Q: The target is a DUF3994 domain-containing protein from Bacillus, with this sequence: MKSKKLITLAIPVMLLGGCAMTQGSPKIEESSKAKATEQDKKSTSLKDNEKDIQRIRVLEEDYLQYMLDMEKDLVKRLIFNKDSIKYCQKGSKSREEVLVSIKDYMKVLDKIESIDAPSKYKEDHKEVLKAVSKYRESFEEVEKVFKKTDFSMEADKEVLEKADSKLSEGNRIWIPVFEKLKNESK

The starting minibinder is: RLSEVRKQLEELLEKAKKKGGPEFDEIASMIESILEDMDEVEDPDDEDDYESFLGILGALKRMFEFAEKQ

Predicted starting complex, target first:
Amino acid sequence: MKSKKLITLAIPVMLLGGCAMTQGSPKIEESSKAKATEQDKKSTSLKDNEKDIQRIRVLEEDYLQYMLDMEKDLVKRLIFNKDSIKYCQKGSKSREEVLVSIKDYMKVLDKIESIDAPSKYKEDHKEVLKAVSKYRESFEEVEKVFKKTDFSMEADKEVLEKADSKLSEGNRIWIPVFEKLKNESK
Amino acid sequence: RLSEVRKQLEELLEKAKKKGGPEFDEIASMIESILEDMDEVEDPDDEDDYESFLGILGALKRMFEFAEKQ
Repeated sequence: MKSKKLITLAIPVMLLGGCAMTQGSPKIEESSKAKATEQDKKSTSLKDNEKDIQRIRVLEEDYLQYMLDMEKDLVKRLIFNKDSIKYCQKGSKSREEVLVSIKDYMKVLDKIESIDAPSKYKEDHKEVLKAVSKYRESFEEVEKVFKKTDFSMEADKEVLEKADSKLSEGNRIWIPVFEKLKNESK
Repeated sequence: RLSEVRKQLEELLEKAKKKGGPEFDEIASMIESILEDMDEVEDPDDEDDYESFLGILGALKRMFEFAEKQ
């Protein structure tokens, strides 16, 4: 029997039917929603002197380490989203909780986009932003699946295949850029 | 190709387990989750899957190296 391709690291196709069938997420009393809209956070110490937490200036000597921190956060959110989808399919997480995990992943992408790279790394950062754009497109497709109230194996499969293709496009840019940055940051 | 990525992930997992502590245990947990996903791959020659797992391997290696320097 010909096996189906893994569409994305986050989403096994055969399990999505369970999550779609358990659409009734518990209505979380407003506090979760208020928390989701309140993103005025005090980052750790580095941000004390800057009022614009959305714009992050990074020095030449710090750029590689800062980008490695962003990669770490991105991978952690990717794995959390993948696991959230699995739990939703088993009925232990709601669709809304999966959507929150997608938004958390996209917040890391937003943070990368807010970086003001030093002149030495401006061109490399442009390549990073191209990969980020593809990752955002991928997760927007995943988001479409979980915003729906209906599950359609054929339609959702196509959307998830598109998400996987976009993720792969992003990886084709991300992988060589990070190898280049590692080699050049001496 | 995918088997090579799996082998490297397994080696990194063993290194993370030997290091121990909260940061390396977190890395180990992430590796274990990725290895579970690799068990679900039905076509080991799929280029998109290979690229995704290769990218994750690279990121996990960088995380491990960073944690060692802390």

A: All structures and outcomes here are model predictions, untested by experiment.

Q: What happens with R62K and F66L together in the binder's third helix?

A: The pair is expected to reduce affinity and is dropped. Originally, R62 lies against target L68 and F178 and forms salt bridges with E71 and E179, while F66 rests on target Q65. The variant cannot be placed reliably, so its contacts are unknown, and neither substitution can be blamed alone.

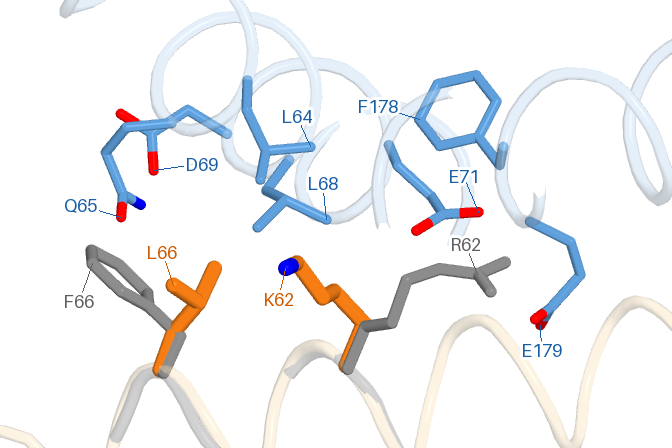
R62K and F66L, laid onto the earlier pose near target Q65, L68, E71, F178 and E179, with old side chains gray, new ones orange and target residues blue. Dashes in these pictures mark polar contacts in a single prediction; some don't hold up in repeat predictions, and the text doesn't count them.

Q: And F66W alone?

A: It is predicted to be tolerated, without gain, so the starting design remains the running best. The larger ring meets target Q65 just as phenylalanine does, while binder I56 loses touch with target L9.

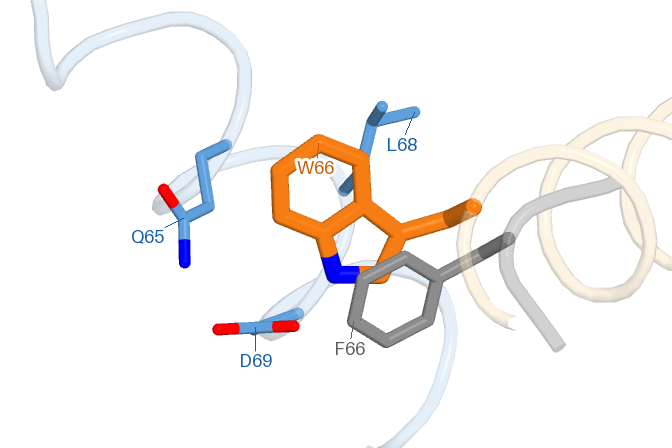
F66W beside target Q65, L68 and D69.

Q: How does E42N with R62V fare?

A: This step is predicted to be damaging and is discarded. Binder E42, in a loop, only grazes target S3 and K4, whereas valine at 62 gives up arginine's reach and charge. That suggests R62 matters, but the substitutions come together, and the variant's binding position is too uncertain to interpret.

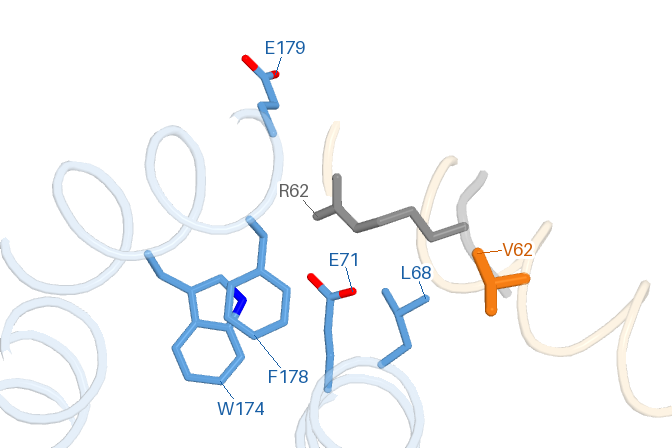
R62V near target L68, E71, F178 and E179.

Q: What about E42Q and D46E in the binder's loop?

A: Predicted affinity is essentially unchanged, and neither is kept. Position 42 stays marginal near target K4. D46 has a salt bridge with target K5, which the longer E46 merely brushes, so that bridge appears dispensable.

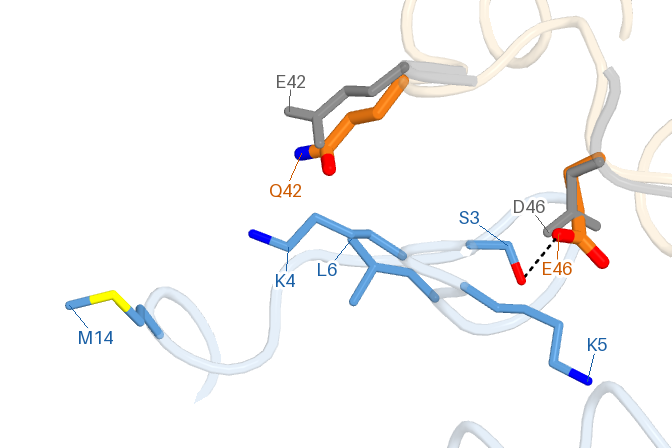
E42Q and D46E near target S3, K4 and K5.

Q: What does F66R do?

A: It is predicted to be tolerated, leaving the running best as it is. Position 66 trades target Q65 for contact with L68 and a salt bridge to D69. The binder shifts, however, and its R62 loses target L68, among other contacts. The gains and losses may cancel.

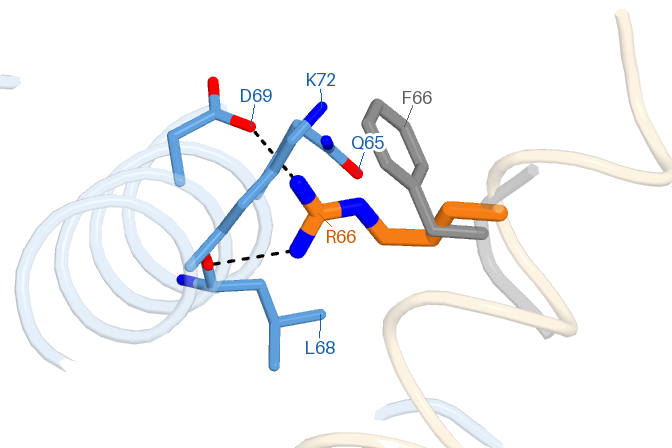
F66R among target Q65, L68, D69 and K72.

Q: And M63A, in the third helix?

A: This is expected to enhance affinity greatly, and it becomes the running best. Methionine touches target K72 and V75; alanine keeps only K72. Elsewhere, binder E26 gains a salt bridge to K72, M30 reaches V75, and S52 hydrogen-bonds to target N171, although S33 loses its bonds to target K82 and D83. Removing methionine may let the helices settle better, but the contacts do not fully explain so large a gain.

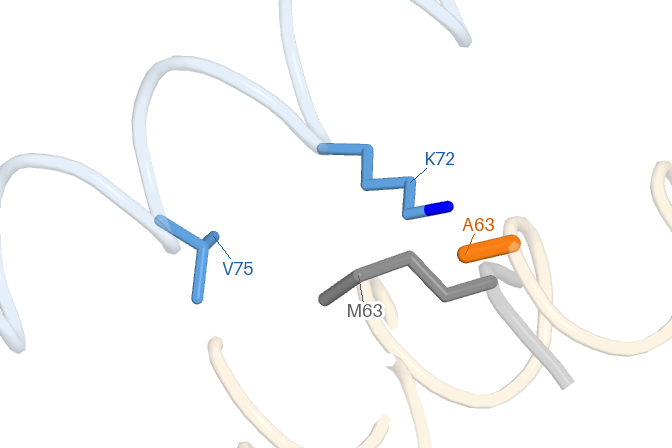
M63A beside target K72 and V75.

Q: What comes of L60F on that background?

A: Affinity is expected to fall, so leucine stays. Binder L60 hardly reaches target V75, while phenylalanine sits against it. Yet binder M30 loses V75, and the binder's loop loses contacts with target K4 and K5. The ring may crowd a space that neighbouring side chains already use.

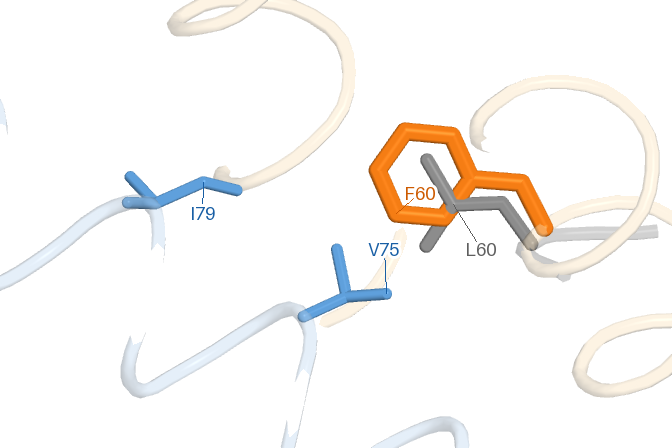
L60F near target V75 and I79.

Q: How about S52N, earlier in that helix?

A: It is predicted to be advantageous and is carried forward. Serine touches target T8 and hydrogen-bonds to N171. Asparagine keeps the N171 bond, adds bonds to D164 and the backbone of S168, and nestles against L167 and S168. Binder L54 also gains target I175, though E51 loses its salt bridge to target R172. The longer side chain plausibly fits this largely polar patch more fully.

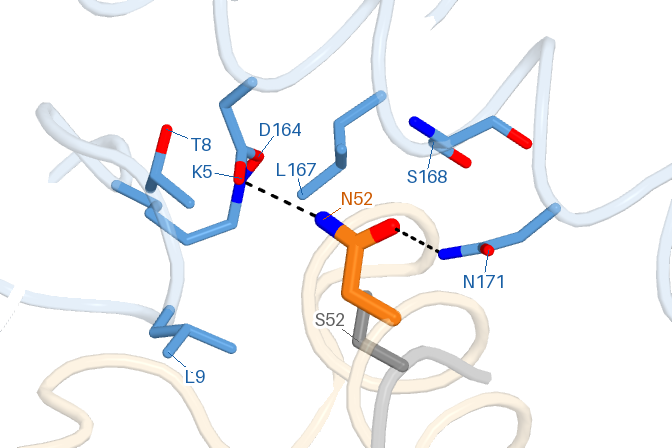
S52N with target T8, D164, L167, S168 and N171.

Q: What is the effect of E51W with G55F?

A: Together they are expected to enhance affinity, and both join the running best. Binder E51 touches target R172, whereas tryptophan spreads across S168, N171, R172 and I175. G55 scarcely meets target I175, but phenylalanine reaches V75, L78, N171, W174 and I175. Burying this mostly hydrophobic surface probably outweighs losses elsewhere, including the salt bridge from binder E26 to target K72. Neither substitution is tried alone, so the credit belongs to the pair.

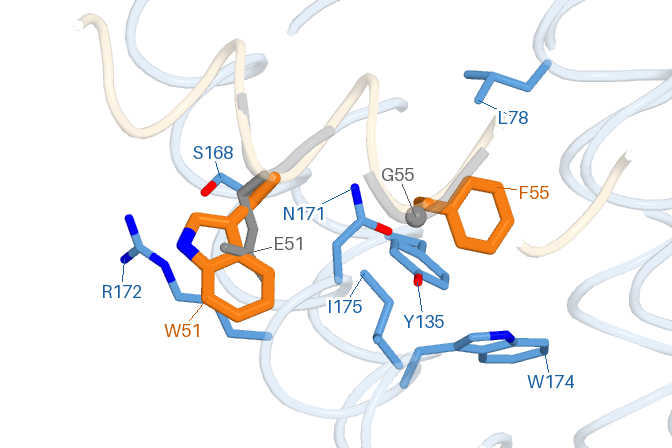
G55F and E51W among target L78, S168, N171, R172, W174 and I175.

Q: And D48Q, near the start of the third helix?

A: The prediction is neutral, and aspartate is retained. Binder D48 touches target S165 and S168, hydrogen-bonds to S168 and forms a salt bridge with R172. Glutamine gives up the bridge but still touches both serines, now bonding to S165. An uncharged polar group seems sufficient here.

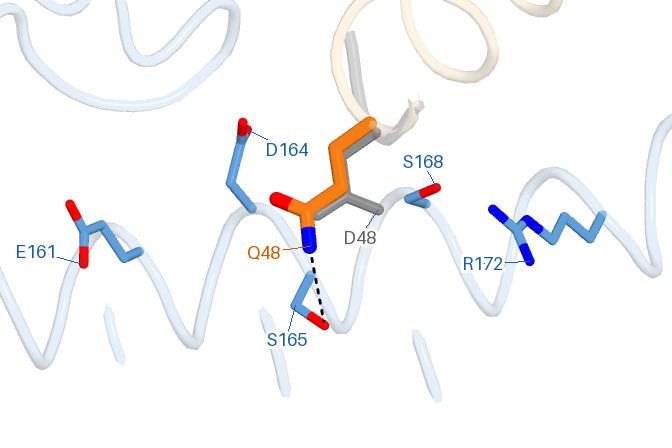
D48Q near target S165, S168 and R172.

Q: What happens with A63L?

A: Leucine is predicted to be tolerated but is not adopted. It keeps alanine's contact with target K72 and adds K76, while binder I56 loses target V75. So position 63 need not be tiny, at least on this background. Unlike methionine, leucine does not lean on V75, which may be the relevant difference.

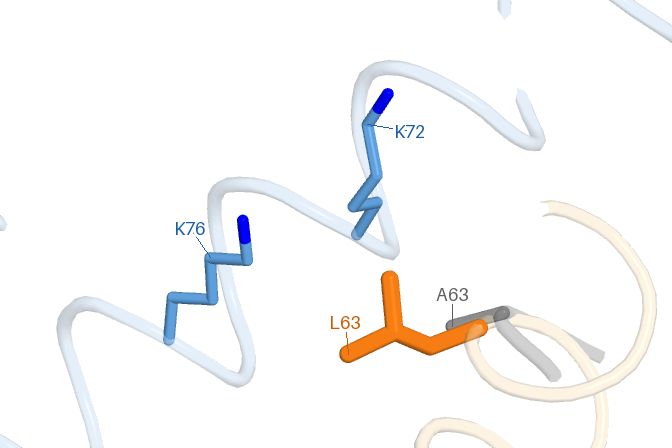
A63L beside target K72 and K76.

Q: How do E40N and E47P turn out?

A: No real change in affinity is expected, and the running best stands. Binder E40, in the second helix, has no lasting target contact, and asparagine only skims S3 and A10. Position 47 stays at the fringe of target S168 and R172. Proline is probably acceptable there because a helix's first turn accommodates it well.

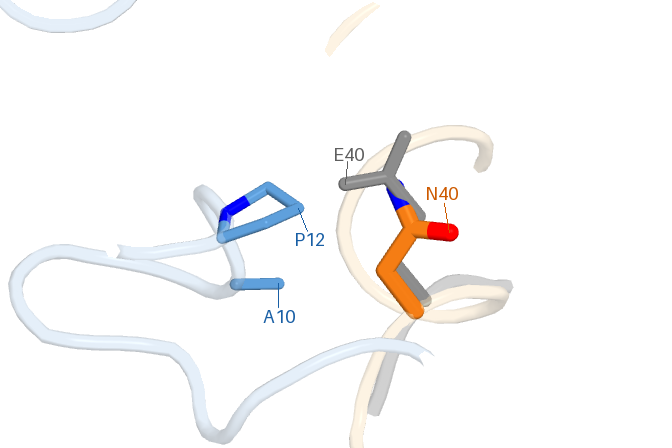
E40N near target A10 and P12.

Q: What about E26D with N52L?

A: This combination is predicted to be tolerated, with no benefit, and is set aside. In the second helix, the shorter D26 keeps the salt bridge to target K76 but lies less closely against it. L52 loses asparagine's hydrogen bonds to target D164, S168 and N171 and touches L6 instead. Those bonds therefore seem dispensable with W51 and F55 present, although E26D could mask an effect.

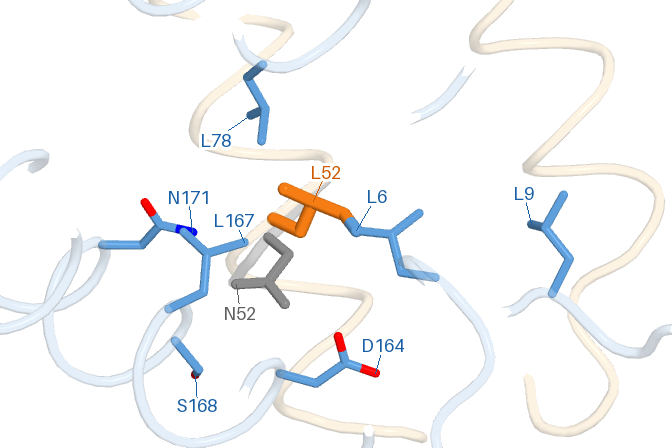
N52L with target L6, D164, L167, S168 and N171.

Q: And F53Y, in the third helix?

A: Predicted affinity stays about level, so phenylalanine remains. In the running best, binder F53 has no consistent partner on the target. Tyrosine reaches target L6, but that contact apparently adds little.

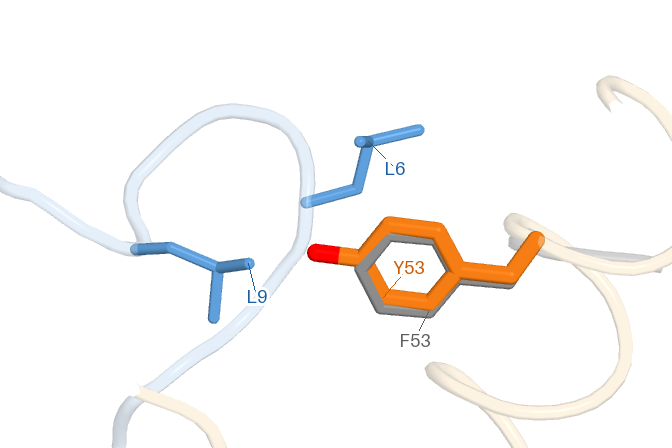
F53Y near target L6 and L9.

Q: What does I56V do?

A: It is predicted to be tolerated and is not carried forward. Binder I56 lies against target V75 and L78, while the shorter valine keeps only V75. Binder F55 also covers L78, which may soften the loss.

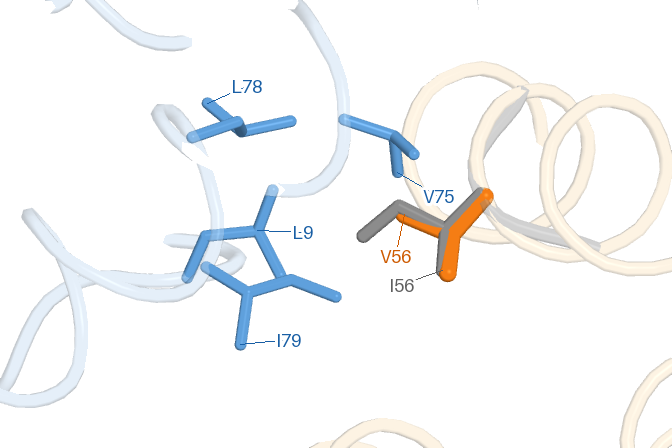
I56V among target V75, L78 and I79.

Q: Which design is best overall?

A: It carries E51W, S52N, G55F and M63A, and is expected to bind far more strongly than the starting design. Its sequence is: RLSEVRKQLEELLEKAKKKGGPEFDEIASMIESILEDMDEVEDPDDEDDYWNFLFILGALKRAFEFAEKQ

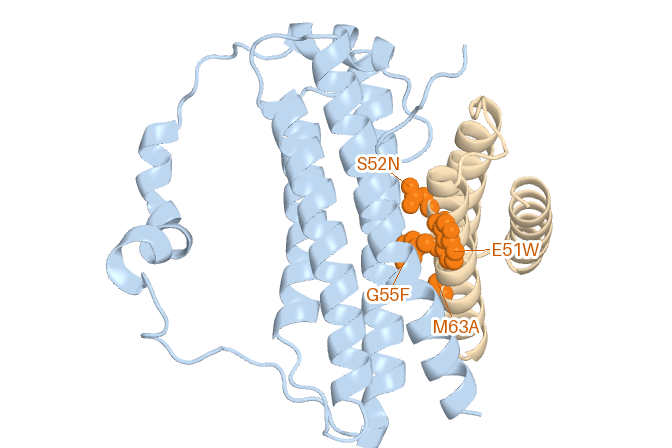
The final complex, with the target pale blue, the binder pale orange and side chains that differ from the start as orange spheres.

Q: What does this target want from a binder?

A: The predictions favor hydrophobic coverage of target V75, L78, I79, W174 and I175. The binder's third helix supplies most of it through the aromatic pair W51 and F55, supported by L54, I56, A59 and L60, while M30 and I34 on the second helix cover I79. At binder position 63, alanine is strongly favored over methionine, and leucine is also accepted. At 52, asparagine improves on serine, though its hydrogen bonds appear replaceable.

Around that core, the modelled interface pairs opposite charges: binder E26 with target K76, E36 and D37 with K86, D37 also with K82, D48 with R172, R62 with E71, and E65 with K182. Most are not probed individually, and the charge at 48 appears optional. Binder positions 40, 47, 53 and 66 accept some variation without gain.

The predictions argue against methionine at 63 and phenylalanine at 60, both beside target V75. They also favor keeping R62, with the caveat that both unfavorable replacements come with a second substitution.